# Nanobody mutations on the Ala83 face of ribosomal protein uL18

The surface covered here is a mostly helical face of the bacterial large ribosomal subunit protein uL18, a protein that binds 5S ribosomal RNA. Small, greasy residues, Ala75, Ala76, Leu82 and Ala83, make up much of it. Glu79 adds a negative charge, Lys80 and Lys87 add positive ones, and the backbone at Ala112 offers a polar contact further along the chain. Gly85 and Lys87 lie in a loop.

The binder is a nanobody, a single antibody domain that reaches its target mainly through three loops, CDR1, CDR2 and CDR3. Structures and binding effects on this page are all computed; none has been measured. Residues are numbered sequentially along each chain, not by an antibody scheme.

Target, uL18: MLNKKSQSHKRKKLRIRKKVEGTAERPRMAIHKSNRYVYVQFVDDLNGRVLLSVSSSSLKLKHSANIKAAASLGAAAGEKALASGIKQVVFDRGGYIYHGKVRAFADSCRKAGLKF

Starting nanobody: QVQLVESGGGPVEAGGSLRLSCAASGRTSSIYAMAWFRQAPGKEREFLSVLFWKGGSASIADSVKGRFTMSRDPAKITVYLQMNGLKPEDTAVYYCAAILDYKEPGLSRAGRYDDWGQGTQVTVSS

Here is the predicted structure of the unmutated complex.
Amino acid sequence: MLNKKSQSHKRKKLRIRKKVEGTAERPRMAIHKSNRYVYVQFVDDLNGRVLLSVSSSSLKLKHSANIKAAASLGAAAGEKALASGIKQVVFDRGGYIYHGKVRAFADSCRKAGLKF
Amino acid sequence: QVQLVESGGGPVEAGGSLRLSCAASGRTSSIYAMAWFRQAPGKEREFLSVLFWKGGSASIADSVKGRFTMSRDPAKITVYLQMNGLKPEDTAVYYCAAILDYKEPGLSRAGRYDDWGQGTQVTVSS
Repeated sequence: MLNKKSQSHKRKKLRIRKKVEGTAERPRMAIHKSNRYVYVQFVDDLNGRVLLSVSSSSLKLKHSANIKAAASLGAAAGEKALASGIKQVVFDRGGYIYHGKVRAFADSCRKAGLKF
Repeated sequence: QVQLVESGGGPVEAGGSLRLSCAASGRTSSIYAMAWFRQAPGKEREFLSVLFWKGGSASIADSVKGRFTMSRDPAKITVYLQMNGLKPEDTAVYYCAAILDYKEPGLSRAGRYDDWGQGTQVTVSS
């Protein structure tokens, strides 16, 4: 059912997750992309819980999947994380190349005050 | 809507310190975040710091990082701005602001805030 590219991406995601673990004090900030939107989760792997989720679709943007949306998501994610008491994270790129949307997201998170 | 009252401003010599206070009243249970801004004569309001109420975390603008810190007293529904190493360039009216409903990201922008205090003057002499 899955094509070669989809299976290769899934395996890369798994390898990165093995190297990145989050806690309540320093959650794993995991970015996810779809055709329609970008979203982020803050995960406490030690306790198996998602502490916070933010989606570009919830931000009432005209375009929910472009670089501008990723930057807006990063600002919202950083601000909401700080509002929840999350000051620092381990960034999990989800197997995506660190450039374009992922970079715009991360830069906006740091500008909001989140450390990683 | 909340009411915000700043205090603690005044004249201070260069190198000195001041602690500003901002007490909130009204619908204080709805506060999402409170912030400090300042406005020097002829300039636009400048973001200094924001404190997120639920977690008590603060983010400080790079221009004053290391000299200014923001804190709160949740029992008094009050935020503080501790200002150390003051310079004549810090002379401004200092404003407290609050946001009750988070709608758009970018809390360093003055337009995001629903309620504002009247401001307190800080004058730093050389």

In the starting model, CDR1 contributes Tyr32, which rests on target Ala83. CDR2 contributes Phe52, Ser57 and Ser59, the last with a side-chain hydrogen bond to the backbone of Ala112. CDR3 contributes Tyr102, Pro105, Gly106 and Leu107, grouped around Glu79 and the nearby alanines. This design is the first template.

## Step 1: Gly106 to Leu

Gly106 sits in CDR3 of the binder. It has no side chain to offer, but its backbone hydrogen-bonds to target Glu79. The mutation puts a bulky, greasy side chain at this point.

The modelled interface deteriorates, and the template stays as it is. The model does not place Leu106 reliably, so its contacts cannot be read. A likely reason is size: the added side chain may crowd a spot where the backbone itself meets the target.

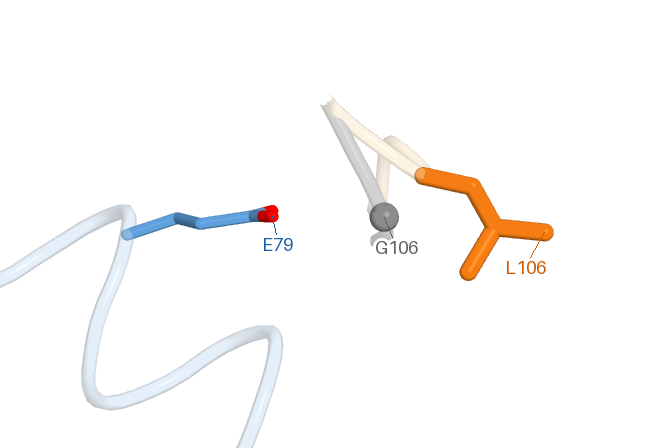
Gly106 to Leu near target Glu79, with the old side chain in gray, the new one in orange and target residues in blue. Throughout, dashed lines are the polar contacts of just the one model drawn; the text follows the consensus of the predictions, so the two can differ.

## Step 2: Ser57 to Tyr and Gly106 to Ser

Two mutations come together. Ser57, in CDR2, lies against target Leu82 and Lys87, and Tyr replaces its small side chain with a large aromatic one. Gly106, with its backbone hydrogen bond to Glu79, gains the small polar side chain of Ser.

The pair is a poorer predicted binder, so the template is kept. Neither new residue has a dependable modelled position. Bulk at position 57 may be part of the problem, but the two effects cannot be separated.

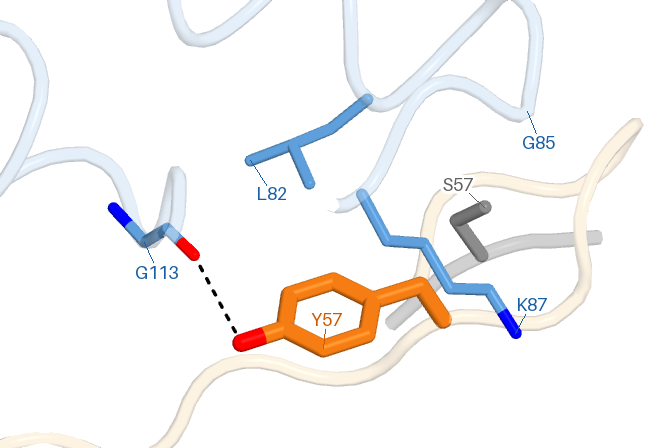
Ser57 to Tyr beside target Leu82, Gly85, Lys87 and Gly113.

## Step 3: Pro105 to Asn and Leu107 to Arg

Both mutations are in CDR3. Pro105 sits against target Ala75 and Ala76, while Leu107 covers Glu79 and also hydrogen-bonds to it through its backbone. Asn brings polarity to the first position, and Arg brings length and positive charge to the second.

Predicted binding is weaker, and the template does not change. An Arg might be expected to attract Glu79, but the model gives no trustworthy view of either new side chain. One possible reason is the loss of two nonpolar side chains at once; which matters more is unknown.

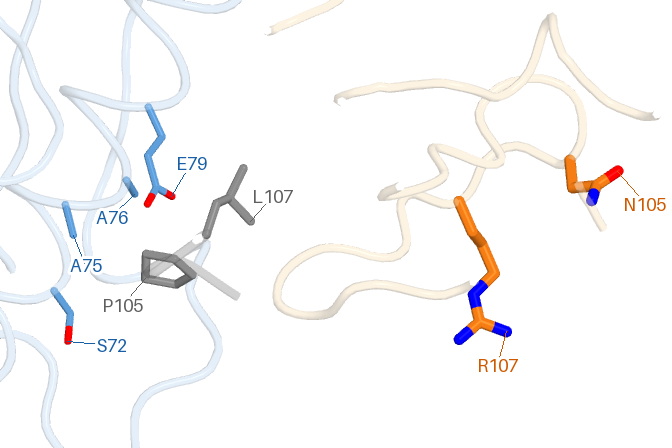
Pro105 to Asn and Leu107 to Arg near target Ser72, Ala75, Ala76 and Glu79.

## Step 4: Phe52 to Ile and Gly106 to Arg

Phe52 is the large CDR2 side chain that lies across target Glu79, Leu82 and Ala83. Ile keeps it greasy but removes the aromatic ring. In the same step Gly106, bonded to Glu79 through its backbone, becomes the long, charged Arg.

This double mutant is predicted to bind worse, and the earlier template remains. No settled contacts emerge for Ile52 or Arg106. Losing the ring and adding bulk at position 106 are both plausible causes, and this step cannot tell them apart.

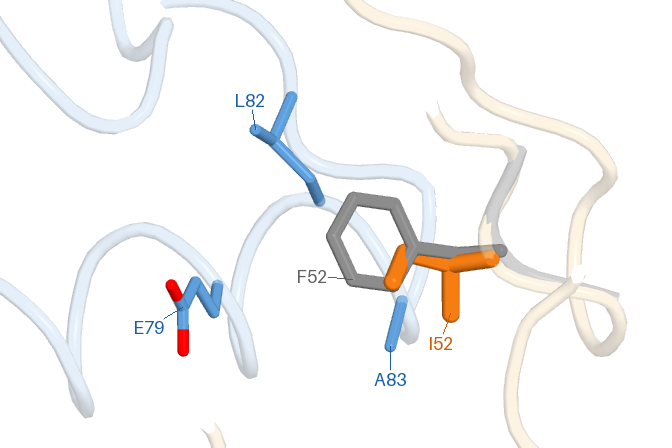
Phe52 to Ile near target Glu79, Leu82 and Ala83.

## Step 5: Phe52 to Asn

Here position 52 changes alone. The aromatic Phe52, resting on target Glu79, Leu82 and Ala83, gives way to Asn, which is smaller and polar.

The mutation is predicted to be damaging, and the template is retained. Asn52 is not modelled with enough certainty to assign contacts. The likely reason is that a short polar side chain covers Leu82 and Ala83 less well than a broad ring does.

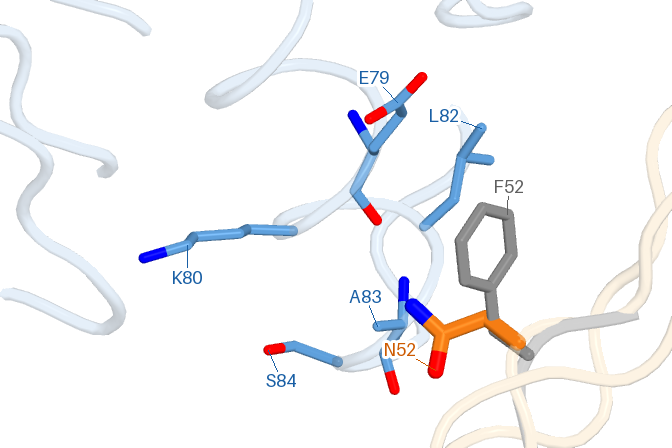
Phe52 to Asn near target Glu79, Lys80, Leu82, Ala83 and Ser84.

## Step 6: Phe52 to Tyr

Position 52 changes alone again. Tyr keeps the aromatic ring of Phe52, which lies over target Glu79, Leu82 and Ala83, and adds a hydroxyl group.

The modelled interface improves, and the design with Tyr52 becomes the template. The new side chain touches the same three target residues as the old one. The contacts therefore do not show where the gain comes from, though the hydroxyl may suit surroundings that are partly polar.

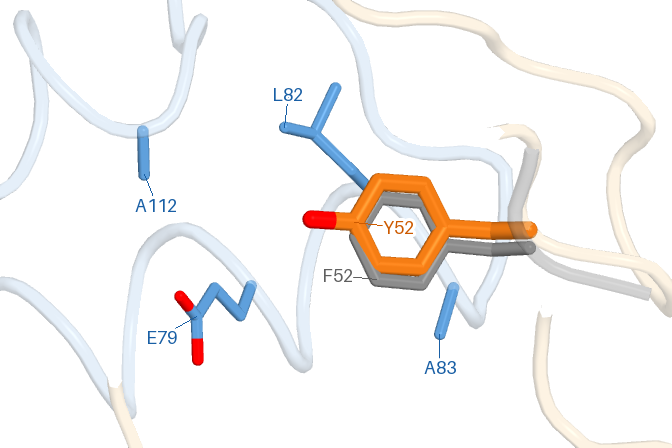
Phe52 to Tyr near target Glu79, Leu82, Ala83 and Ala112.

## Step 7: Pro105 to Met

Pro105, in CDR3, still rests on target Ala75 and Ala76. Met is also nonpolar, but longer and much more flexible.

The change is predicted to be strongly damaging, so the template with Tyr52 and Pro105 stands. Met105 has no clear modelled placement. Greasiness alone does not seem to be enough here; the compact, rigid ring of Pro may matter too.

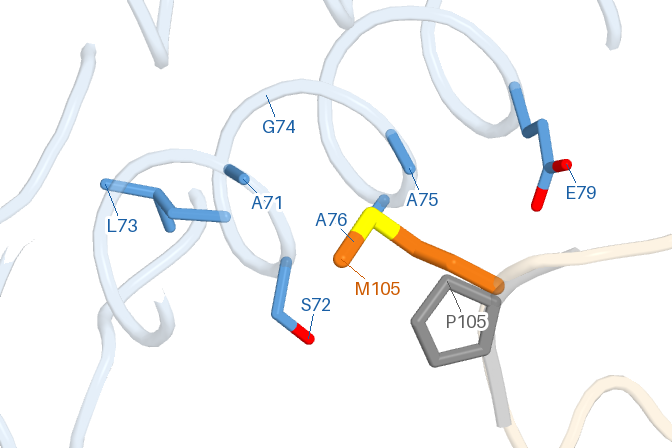
Pro105 to Met near target Ala71, Ser72, Leu73, Gly74, Ala75, Ala76 and Glu79.

## Step 8: Pro105 to Gly

The same proline, with the same contacts to target Ala75 and Ala76, is now replaced by Gly. This removes the side chain and leaves the loop freer to move.

Predicted binding is much weaker, and the template holds. No reliable contacts can be assigned to Gly105. Both the lost nonpolar surface and the added flexibility could contribute.

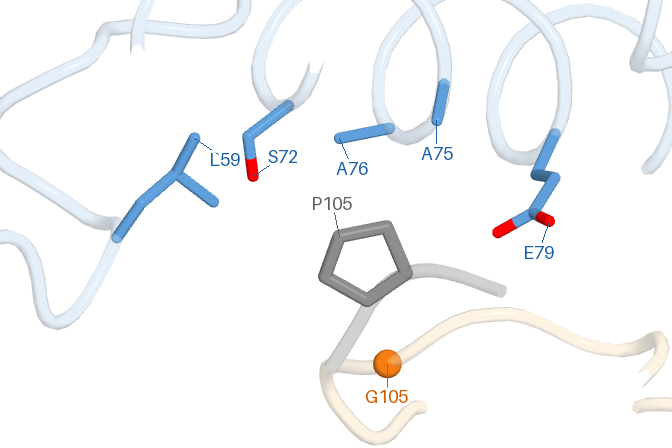
Pro105 to Gly near target Leu59, Ser72, Ala75, Ala76 and Glu79.

## Step 9: Pro105 to Tyr

Tyr now takes the place of Pro105 against target Ala75 and Ala76, exchanging a compact ring for a large aromatic one with a hydroxyl group.

This is a far poorer predicted binder, and Pro105 stays in the template. The position of Tyr105 is uncertain in the model. Its size is the likeliest difficulty, since it has to fit where a much smaller side chain sat.

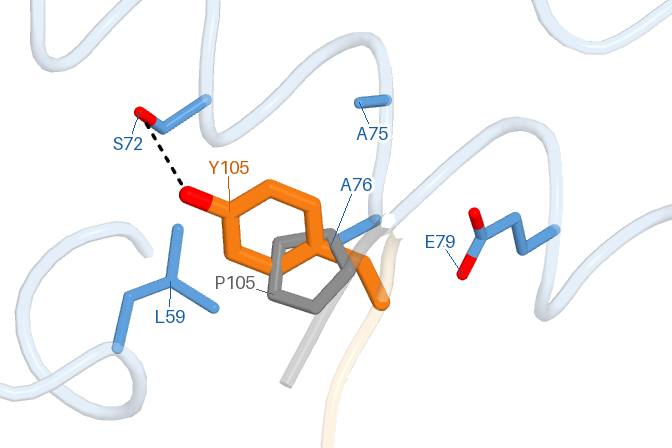
Pro105 to Tyr near target Leu59, Ser72, Ala75, Ala76 and Glu79.

## Step 10: Ser57 to Asp

In CDR2, Ser57 touches target Leu82 and Lys87. Asp is not much larger than Ser but carries a negative charge, opposite to that of Lys87.

The modelled interface deteriorates badly, and the template keeps Ser57. The expected attraction to Lys87 cannot be confirmed, because Asp57 is not placed with confidence. One possible reason is that a charge sits poorly beside greasy Leu82.

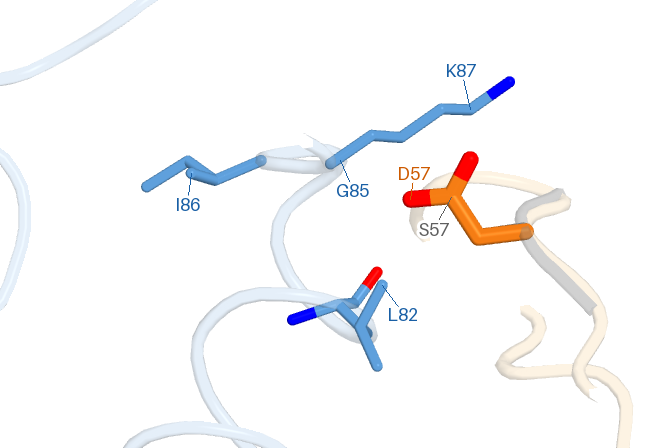
Ser57 to Asp near target Leu82, Gly85, Ile86 and Lys87.

## Step 11: Ser57 to Thr

Thr keeps the hydroxyl of Ser57, which lies against target Leu82 and Lys87, and adds one methyl group.

The mutation is predicted to be advantageous, and the template now carries Tyr52 and Thr57. The side chain of Thr57 hydrogen-bonds to the backbone of Leu82 and rests on Gly85 and Lys87. A small side chain that is both polar and slightly greasy plausibly suits this mixed edge.

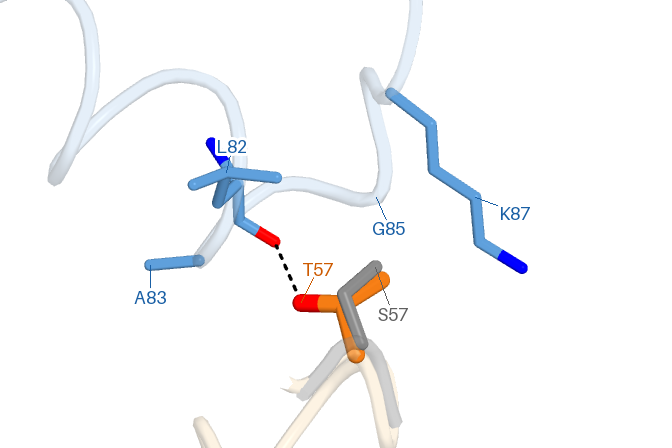
Ser57 to Thr near target Leu82, Ala83, Gly85 and Lys87.

## Step 12: Tyr52 to Ile and Tyr102 to Asn

Both mutations remove an aromatic residue. Tyr52 in CDR2 covers target Glu79, Leu82 and Ala83. Tyr102 in CDR3 hydrogen-bonds to Glu79 and lies against both Glu79 and Lys80.

The double mutant is predicted to bind far worse, and the template is unchanged. Neither replacement settles into a dependable position. Loss of aromatic surface is a reasonable explanation, but the share due to each tyrosine is not known.

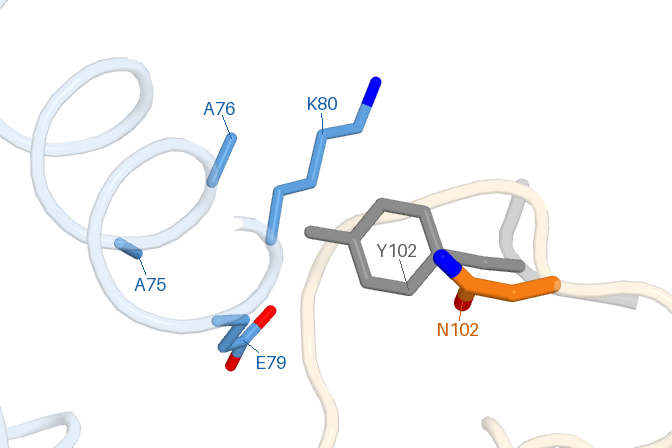
Tyr102 to Asn near target Ala75, Ala76, Glu79 and Lys80.

## Step 13: Thr57 to Asp and Leu107 to His

Thr57 hydrogen-bonds through its side chain to the backbone of target Leu82 and touches Gly85 and Lys87; Asp makes the position negative. Leu107 covers Glu79 and bonds to it through its backbone; His makes that position polar and aromatic.

Together they are predicted to be severely damaging, so Thr57 and Leu107 remain in the template. The model supports no firm contacts for either newcomer. The loss of greasy surface at 107 and the charge at 57 may both count, but they are not separated here.

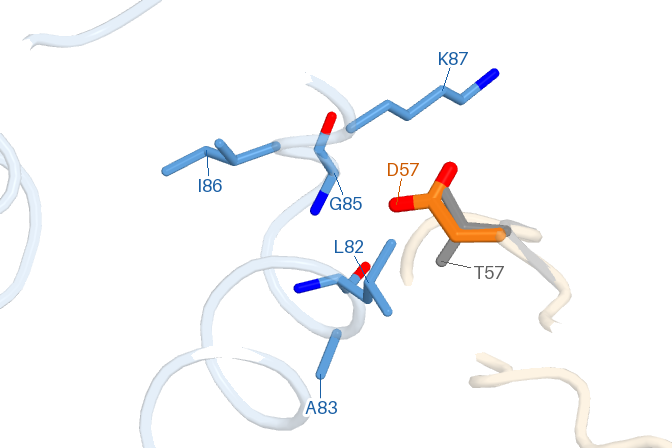
Thr57 to Asp near target Leu82, Ala83, Gly85, Ile86 and Lys87.

## Step 14: Tyr32 to Leu

Tyr32, in CDR1, rests on target Ala83. Leu is smaller, still greasy, and lacks both the ring and the hydroxyl.

Predicted binding is stronger, and the design with Leu32 becomes the template. Yet Leu32 itself makes only marginal contact with Ala83. The changes are elsewhere: Tyr52 gains a side-chain hydrogen bond to the backbone of Ala112, Lys54 rests on Ser84, and the backbone of Gly55 bonds to Lys87. In exchange, Thr57 loses its bond to Leu82 and its contact with Lys87, and Ser59 loses its bond to Ala112. The smaller side chain may let CDR2 settle differently.

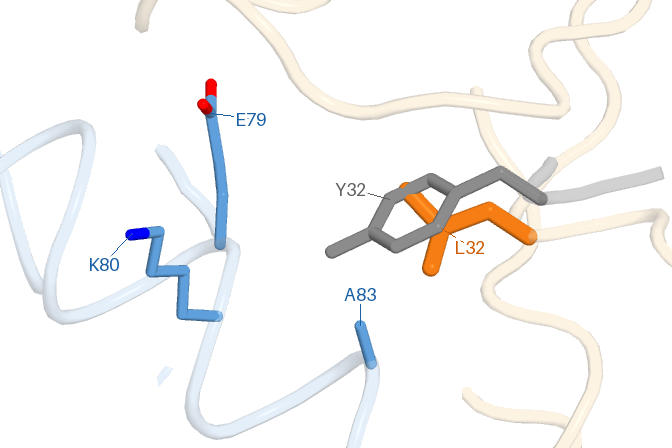
Tyr32 to Leu near target Glu79, Lys80 and Ala83.

## Step 15: Leu100 to Asp

Leu100 is in CDR3 but makes no steady contact with the target. Asp replaces its greasy side chain with a negatively charged one.

The result is a far poorer predicted binder, and the template keeps Leu100. Asp100 is not placed reliably, and target contacts cannot explain the drop. Leu100 may instead help to hold the binder's own loop together, a role to which a charge would be poorly suited.

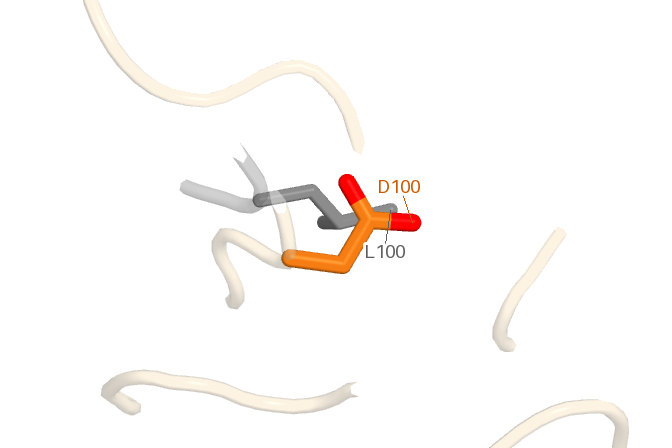
Leu100 to Asp, with no target residue close enough to be drawn.

## Step 16: Leu32 to Tyr and Gly55 to Thr

Leu32 makes only slight contact with target Ala83, and this mutation restores the original Tyr. Gly55, in CDR2, bonds to Lys87 through its backbone, and Thr gives it a small side chain with a hydroxyl.

The modelled interface improves, and the template now has Tyr32, Tyr52, Thr55 and Thr57. Tyr32 again rests on Ala83. The side chain of Thr55 hydrogen-bonds to the backbone of Leu82 and Ala83 and touches Ser84 and Gly85. Thr57 and Ser59 recover their bonds to Leu82 and Ala112, while Tyr52 loses its bond to Ala112 and Lys54 its contact with Ser84. The polar reach of Thr55 is a plausible source of the gain, but the two mutations are not tested apart.

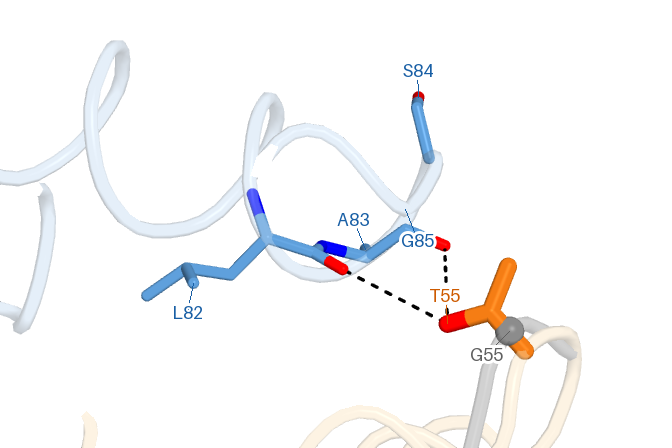
Gly55 to Thr near target Leu82, Ala83, Ser84 and Gly85.

## Step 17: Leu107 to Ile

Leu107 lies on target Glu79 and bonds to it through its backbone. Ile has the same size and greasiness but a different branching.

The mutation makes a poorer predicted binder, and Leu107 stays in the template. Ile107 keeps both contacts with Glu79, but Tyr52 no longer rests on that residue. The altered shape may disturb its surroundings slightly.

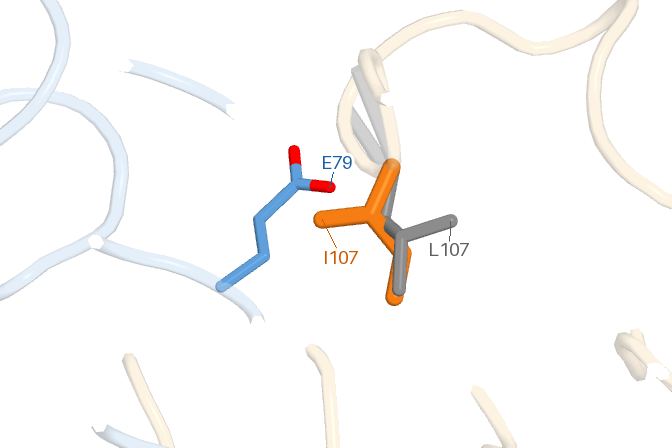
Leu107 to Ile near target Glu79.

## Step 18: Leu107 to Phe

Phe is also greasy, but larger than Leu107 and aromatic, at the same position over target Glu79.

Predicted binding is much weaker, and the template is not replaced. Phe107 keeps the backbone bond and the contact with Glu79, so the listed contacts do not account for the drop. Its greater bulk is a possible cause.

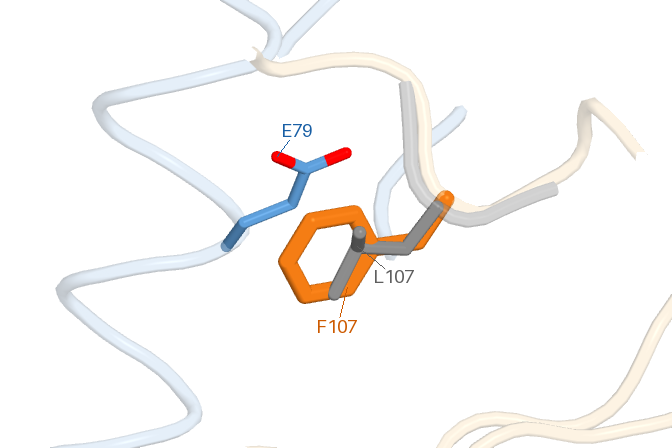
Leu107 to Phe near target Glu79.

## The final design

The best design is therefore the template from step 16. It differs from the start by Phe52 to Tyr, Gly55 to Thr and Ser57 to Thr, and is predicted to bind far better, with moderate confidence in the modelled interface.

Final nanobody: QVQLVESGGGPVEAGGSLRLSCAASGRTSSIYAMAWFRQAPGKEREFLSVLYWKTGTASIADSVKGRFTMSRDPAKITVYLQMNGLKPEDTAVYYCAAILDYKEPGLSRAGRYDDWGQGTQVTVSS

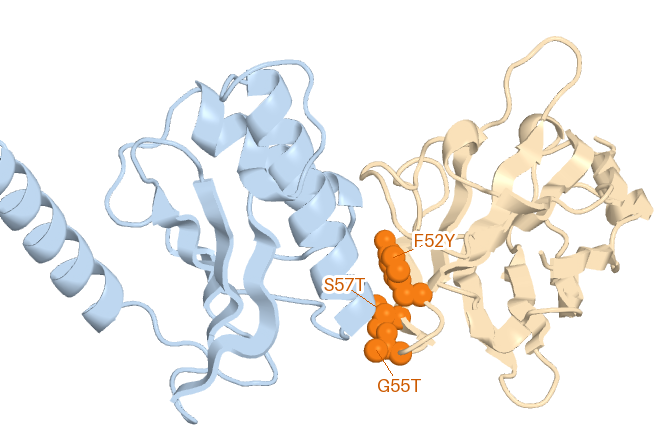
The whole final complex, with the target in pale blue, the binder in pale orange and the side chains that differ from the start as orange spheres.

## What this target wants from a binder

The predictions favor a broad aromatic side chain at position 52, over Glu79, Leu82 and Ala83. Tyr is preferred to Phe, and Asn alone is damaging. Ile also does poorly, though only in company with other mutations.

Around Leu82 to Lys87, they favor small side chains with a hydroxyl. Thr57 is supported on its own, whereas Thr55 arrived together with Tyr32. Asp at 57 is best avoided, despite the nearby lysine; Tyr there is doubtful, having been tried only in a pair.

In CDR3, the predictions favor keeping Pro105 against the alanines, since Met, Gly and Tyr each cost a great deal. They also favor Leu107 over Ile or Phe, and Gly106 over Leu. Other changes at 106 and 107 fared poorly too, but always in pairs. Leu100 merits keeping even without touching the target.

Some points stay open. Both Tyr and Leu appear at position 32 in improved designs, so the choice may depend on CDR2. Tyr102 bonds to Glu79 but was changed only alongside Tyr52, and Ser59, which reaches Ala112, was never varied.